Student: A phenylalanine sits one residue from the end of our target, a cupin from the PVC group, where a 64-residue minibinder meets it.

The target is: MSQTYSLIDDAHAQKERFDWGELHWYASGALSAASGLTVGRCILNAKSANPIHYHPNCEEVLHVLSGEIEHYIDGEGWFSMNAGDSITIPVNLKHGARNVGDGDAHLLIAFSSPERQTIGEFE

The starting binder is: KILNPEDYSPEEFREKYYEMAMYEIEKNKPYMSKELYEKYRSGAIKYRENPEKAKGFNLFPFAI

Predicted starting complex, target first:
């Protein structure tokens, strides 16, 4: 058999914690689990926000698994997304997410690169 | 201010990106494991010294 695959359950996900929540990574180049994608789950804490930023090397799909968020798109402003909603964010488009609710929000996030790049705000 | 590469020389952009990354790394230090903190801190330093040697490393993991 010359085919290979990667199976990563949440217990074996690479987990990162931040002031706004957590990232659980299931597929990426760093995990030797994908050659063209990065896929994970974001836990966005209640009353917390992801910083405004963009990705110079990939598109992103953000899908709300549970909870409700507000999502920012440069030139459009903020709008609500509910569980089941998806947005596709093109390369270089500035965006962000915030959870204005009282419970955590869980988001599936996928990027069209095994090594996503991110550029944020400074000063 | 969102960091735009068109606003800076390559050297200026490198310094600004390093500053952006380090600000978030230090802000998030209380929330990260020691191993994760050291990973991102050392990556940012490597990038600042020579961006070619930090190729493929995500220097700003703090946003989605």
């Amino acid at each position: 058999m010359s085919q290979t695959y990667s199976l990563i359950d949440d217990a074996h996900a690479q987990k990162e914690r931040f002031d706004w929540g957590e990232l659980h990574w299931y597929a990426s180049g760093a995990l030797s689990a994908a050659s063209g994608l990065t896929v994970g789950r974001c836990i966005l804490n209640a009353k917390s926000a992801n910083p405004i930023h963009y990705h110079p090397n990939c598109e992103e799909v953000l899908h709300v698994l549970s909870g409700e968020i507000e999502h920012y798109i440069d030139g459009e402003g903020w709008f609500s997304m509910n569980a089941g909603d998806s947005i596709t964010i093109p390369v270089n488009l500035k965006h962000g997410a915030r959870n204005v609710g009282d419970g955590d929000a869980h988001l599936l996030i996928a990027f069209s690169s095994p090594e996503r790049q991110t550029i944020g705000e400074f000063e | 201010k969102i960091l735009n590469p068109e606003d800076y020389s390559p050297e200026e952009f490198r310094e600004k990106y390093y500053e952006m990354a380090m600000y978030e790394i230090e802000k998030n230090k209380p929330y990260m494991s020691k191993e994760l903190y050291e990973k991102y801190r050392s990556g940012a330093i490597k990038y600042r010294e020579n961006p070619e040697k930090a190729k493929g490393f995500n220097l700003f993991p703090f946003a989605i």

Tutor: All structures and binding effects here are computed predictions, not experimental findings. Each mutant is made from the running best binder and compared with it.

Student: Is the M20Y, G56F mutant better, worse or the same?

Tutor: Far worse, by prediction. Binder Met20, in helix 1, lies along target residues Ile119 to Phe122, that phenylalanine, while loop residue Gly56 grazes target Glu115 and Gln117. The mutant has no reliable pose, perhaps because the rings lack room.

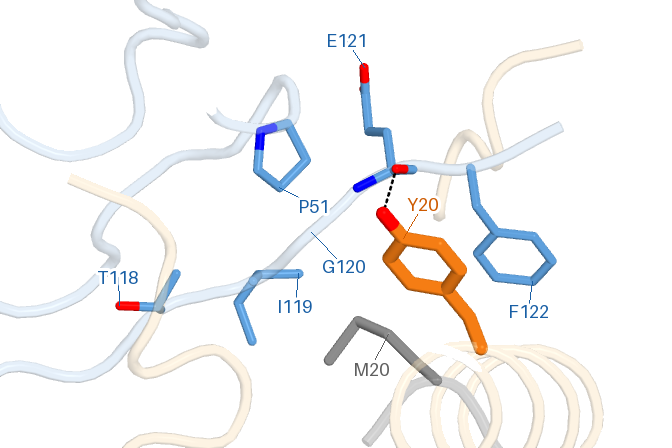
M20Y, old side chain gray and new orange, with target residues including Ile119 and Phe122 in blue. Each close-up shows one of several predicted models, with close polar atoms joined by dashes; some don't hold up in repeat predictions, and the text doesn't count them.

Student: Does N58D with I64S retain less affinity?

Tutor: No, it is predicted to hold more, and becomes the running best. At the binder's tip, serine keeps isoleucine's contacts with target Cys42 and Ile109, loses Leu23, and hydrogen-bonds to Asn50 through its side chain. A hydroxyl may suit this partly polar pocket. In the binder's final loop, Asp58 loses asparagine's contact with target Arg116. Neither mutation is isolated.

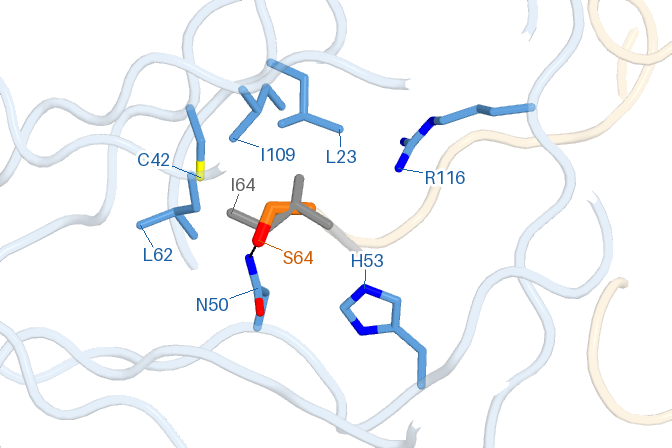
I64S with target Cys42, Asn50 and Ile109.

Student: Will A21T, E24M and F60Y bind worse?

Tutor: Yes, worse in the model. In helix 1, position 21 makes no lasting contact and position 24 only brushes target Pro51, before and after. The ring at loop position 60 moves from target Phe18 to Thr118 and Gly120, while binder Ile2 and Lys16 lose contacts with the target's tail.

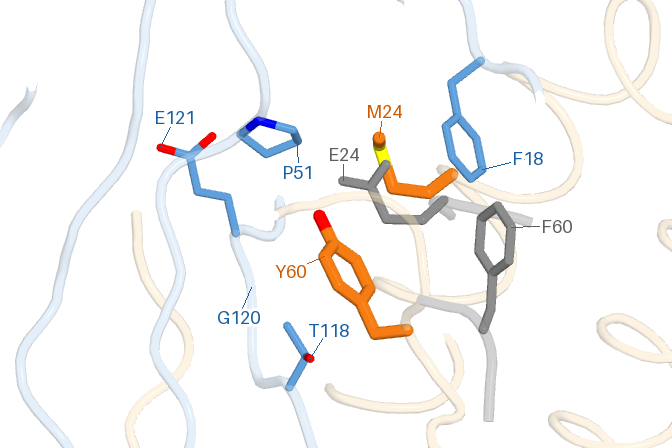
F60Y and E24M with target Phe18, Pro51 and Thr118.

Student: Predict the consequence of just A21T and F60Y.

Tutor: Probably little change in engagement, so neither is kept. Binder Tyr60 rests on target Phe18 as phenylalanine does, and binder Thr21 still makes no lasting contact. This implicates E24M in the previous drop, at least in that combination.

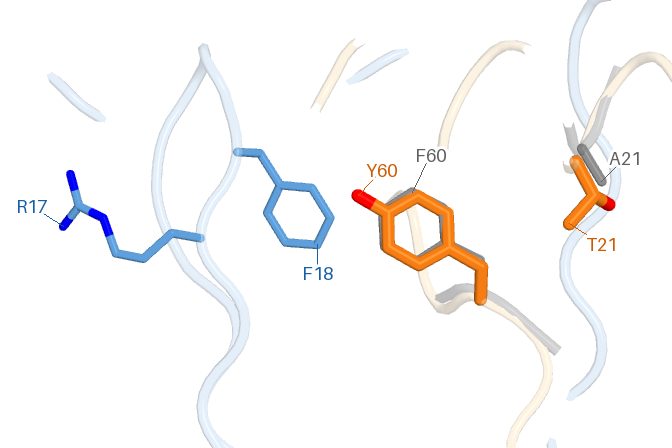
F60Y and A21T with target Arg17 and Phe18.

Student: Rate Y17L, E24M and F60Y: helps, hurts or neutral?

Tutor: Helps greatly, by prediction, giving a new running best. In helix 1, Leu17 keeps tyrosine's contact with target Ile119, and binder Met24 now reaches target Phe122. Binder Tyr60 leaves target Phe18 for Pro51, Thr118, Gly120 and Glu121, hydrogen-bonding to the last one's backbone. Binder Lys1 and Tyr23 gain tail contacts, though Leu3 and Lys16 lose some. Since E24M and F60Y fare worse alongside A21T, the smaller leucine may let the tail settle differently.

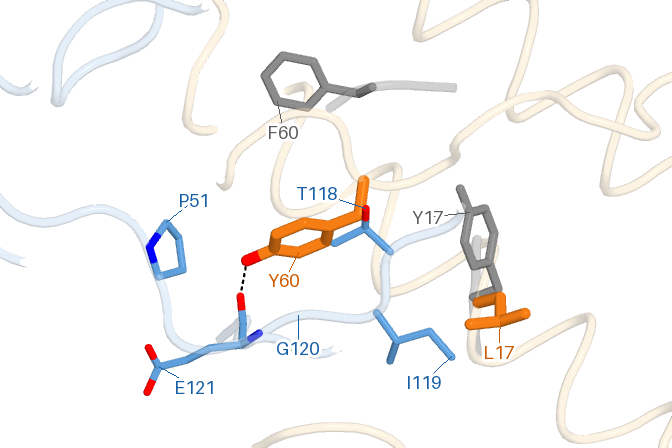
F60Y and Y17L with target Pro51, Ile119 and Glu121, the old binder overlaid on the new pose.

Student: True or false: with M20Y and Y40K, the binder no longer binds as well.

Tutor: True; predicted binding is far weaker, with no dependable pose. Binder Met20 touches target Ile119 and Phe122, and Tyr40, in helix 2, hydrogen-bonds to target Glu16. Lysine could pair with that glutamate in principle, but either mutation might be responsible.

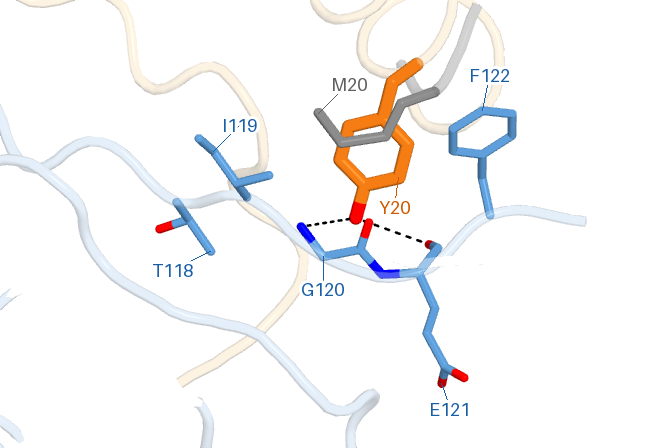
M20Y with target Ile119, Gly120 and Phe122.

Student: Is P5K with M20F and D58Y better, worse or the same?

Tutor: Far worse; the model cannot place it confidently. Binder Pro5, in the first loop, only skims target Tyr54. Binder Asp58, however, now forms a salt bridge with target Arg116 and hydrogen bonds with Thr118. Tyrosine removes that charge, and a ring at binder position 20 may add crowding.

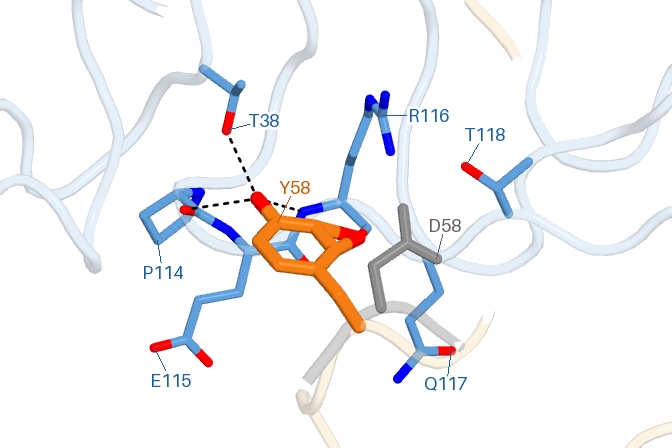
D58Y with target Arg116, Gln117 and Thr118.

Student: Does Y31Q with P61D and A63D retain less affinity?

Tutor: Yes, much less is predicted, and no clear pose emerges. Binder Tyr31, in helix 1, and Pro61, in the final loop, both touch target Phe18, while binder Ala63 meets target His53. Burying carboxylates against those rings could be costly.

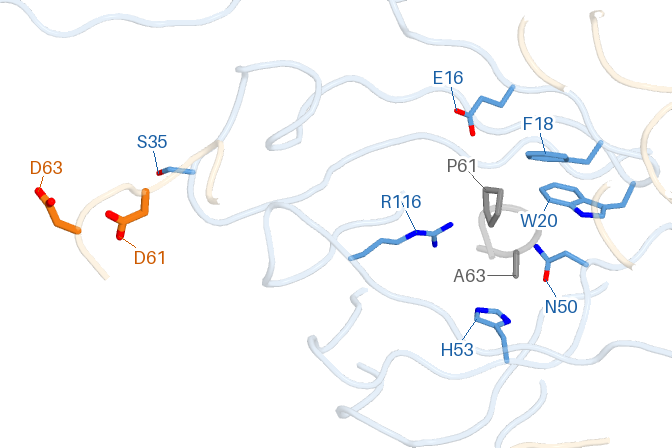
A63D and P61D on the earlier pose, with target Phe18 and His53.

Student: Will K1S, I2V and F57V bind worse?

Tutor: Yes, far worse by prediction. All three loop positions disengage: Lys1 from target Phe122 and Glu123, Ile2 from target Ile52, Tyr54, Lys94 and Glu121, and the Phe57 backbone from target Gln117. The shorter side chains may anchor these loops poorly.

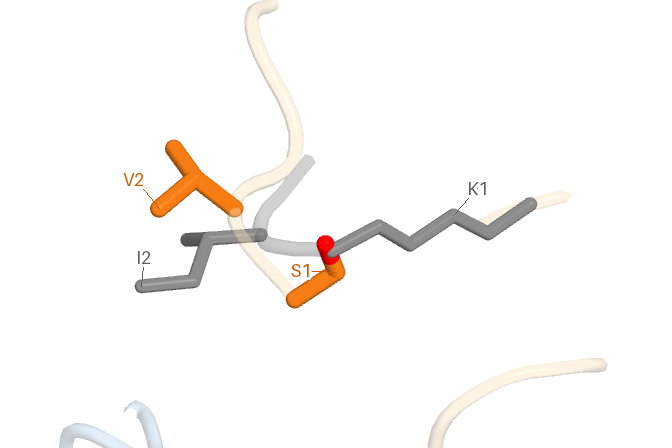
I2V and K1S, the old binder overlaid on the new pose, with no target residue near enough to draw.

Student: Predict the consequence of P61Y, F62I and S64E.

Tutor: Probably much weaker engagement, without a trustworthy pose. Binder Pro61 and Phe62 lie against target Phe18, and reshaping them may spoil that fit. Glutamate may also be too large and charged for the pocket around binder Ser64.

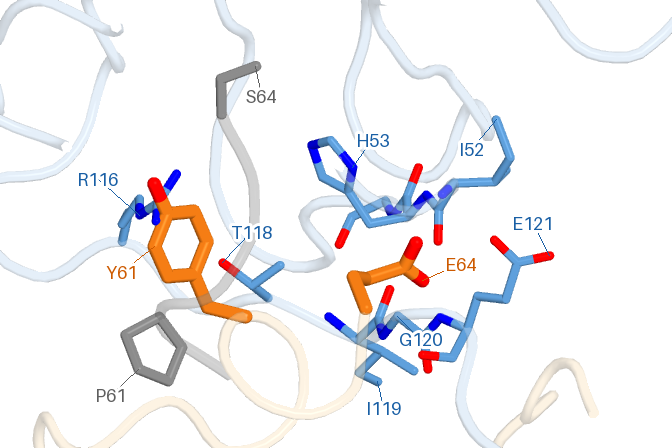
S64E and P61Y on the earlier pose, with target His53, Arg116 and Thr118.

Student: How does M20Q with Y23K rate?

Tutor: It hurts badly in the model. Binder Gln20 still touches target Phe122 and hydrogen-bonds to the Gly120 backbone, but loses Ile119. In helix 1, Tyr23 rests against target Phe122 and Glu123, whereas lysine hardly reaches Phe122. Binder Lys1 also loses its salt bridge. Reduced nonpolar cover of the tail is a plausible cause.

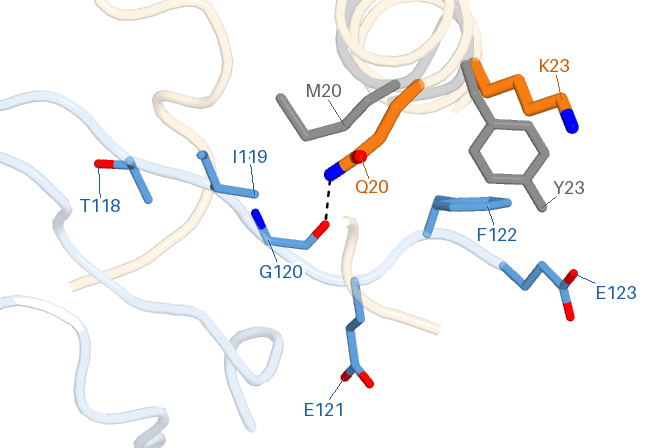
M20Q and Y23K with target Ile119, Gly120 and Phe122.

Student: True or false: K1S, Y23F and K39R weaken binding.

Tutor: True, and greatly, by prediction; the pose is uncertain. Serine cannot replace binder Lys1's salt bridge with target Glu123. The other mutations look milder but cannot be cleared: binder Tyr23 loses its hydroxyl, and Lys39, which pairs with target Glu16 from helix 2, becomes a bulkier cation.

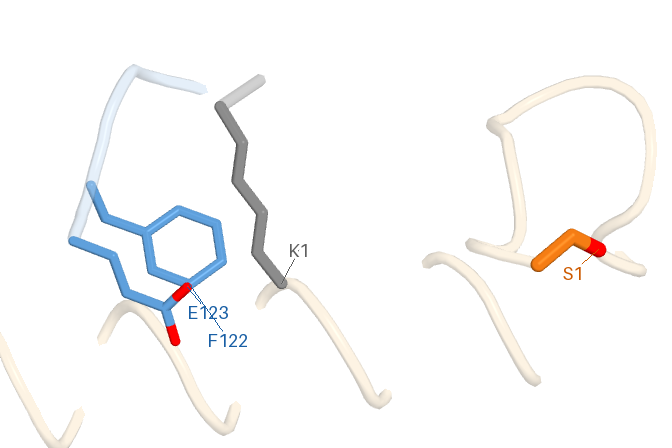
K1S on the earlier pose, with target Phe122 and Glu123.

Student: Is K27R with F62I better, worse or the same?

Tutor: Far worse as modelled, with no settled pose. Lys27, in helix 1, pairs with target Asp19, and arginine keeps the charge but alters the geometry. Isoleucine removes binder Phe62's ring beside target Phe18. Either could matter.

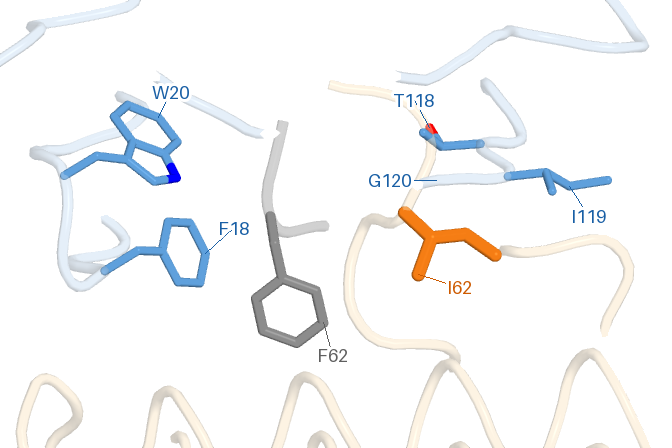
F62I on the earlier pose, with target Phe18 and Trp20.

Student: Does K1E with L3M and F57W retain less affinity?

Tutor: Yes, far less is expected, and its placement is unreliable. Glutamate at binder position 1 could repel target Glu123. Binder Leu3 touches target Phe122, and binder Phe57 bonds through its backbone to target Gln117, so those replacements may contribute.

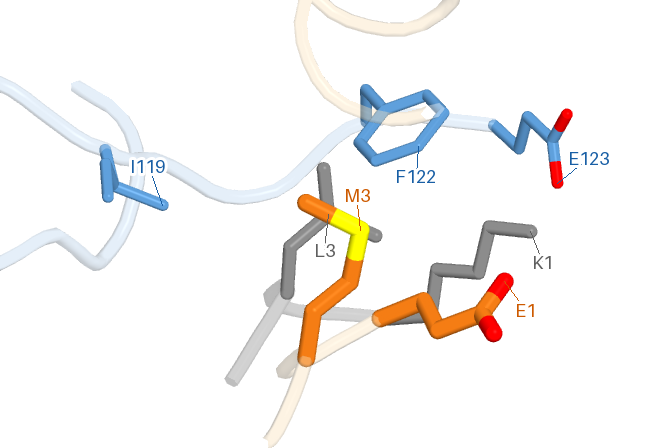
K1E and L3M on the earlier pose, with target Phe122 and Glu123.

Student: Will M20R with L36F bind worse?

Tutor: Yes, far worse in the prediction. Binder Arg20 keeps target Phe122 but loses Ile119, and binder Lys1 lets go of the tail. In helix 2, position 36 shifts from target Glu16 to Gln14. A charge may fit poorly in methionine's nonpolar seat.

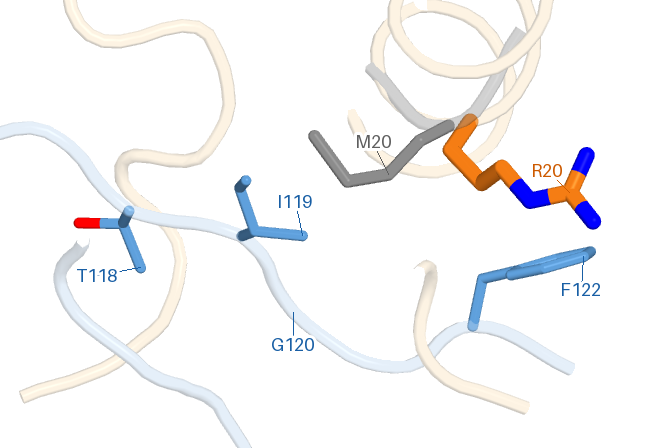
M20R with target Ile119 and Phe122.

Student: Predict the consequence of E19T and Y31R.

Tutor: Probably much weaker engagement. Position 19, in helix 1, loses only a faint touch on target Phe122. Binder Arg31 still meets target Phe18 and Asp19 but loses the backbone bond to Arg17. Binder Lys27, Asn28 and Met32 also lose contacts there, suggesting that tyrosine steadies this patch.

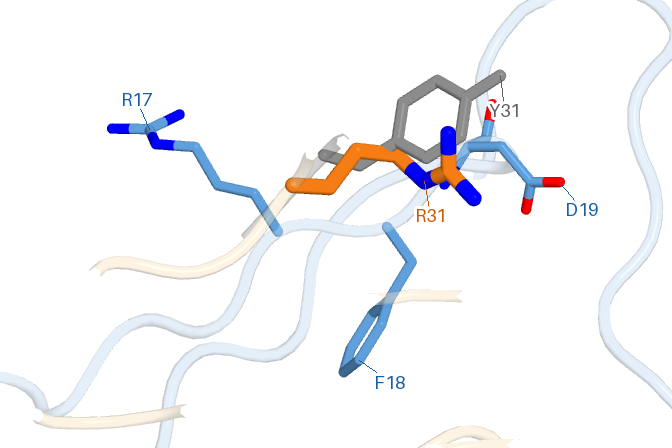
Y31R with target Arg17, Phe18 and Asp19.

Student: Rate L17D with P61N.

Tutor: It hurts predicted binding severely, leaving no convincing pose. Binder Leu17 touches target Ile119, and binder Pro61 touches target Phe18. Polar replacements probably suit these greasy partners poorly.

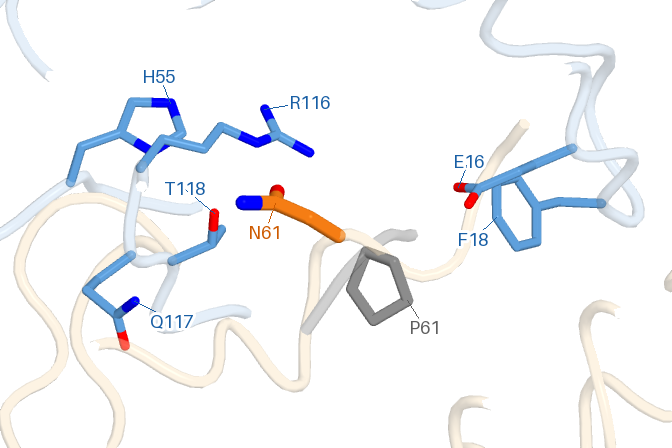
P61N on the earlier pose, with target Glu16, Phe18 and Arg116.

Student: Which design is best overall?

Tutor: The one carrying Y17L, E24M, N58D, F60Y and I64S, predicted to bind far better than the start, with a confidently modelled interface.

Its sequence is: KILNPEDYSPEEFREKLYEMAMYMIEKNKPYMSKELYEKYRSGAIKYRENPEKAKGFDLYPFAS

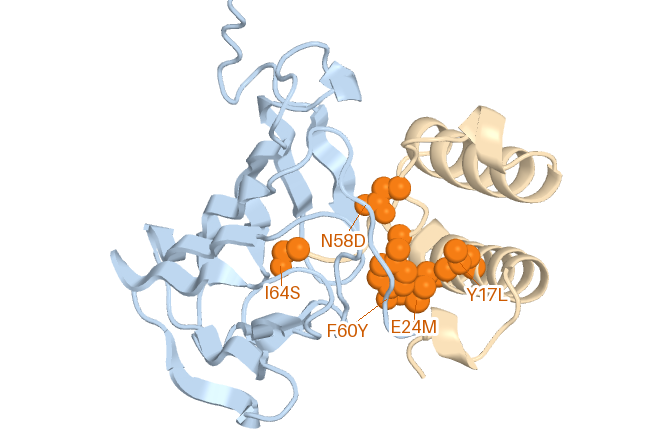
The final complex, target pale blue and binder pale orange, with changed side chains as orange spheres.

Student: What does this target want from a binder?

Tutor: Because mutations come in groups, individual preferences are inferences. Around target Ile119 and Phe122, the predictions favor nonpolar cover from binder Leu17, Met20, Tyr23 and Met24, with Ile2 and Tyr60 nearby. Around target Phe18, they favor the rings of binder Tyr31, Pro61 and Phe62. Binder Lys1, Lys27, Lys39 and Asp58 complement target Glu123, Asp19, Glu16 and Arg116 respectively, and a small polar residue at binder position 64 suits the pocket at target Asn50.

They disfavor combinations that put aromatic, polar or charged residues at binder position 20, remove Lys1, or replace the rings around target Phe18.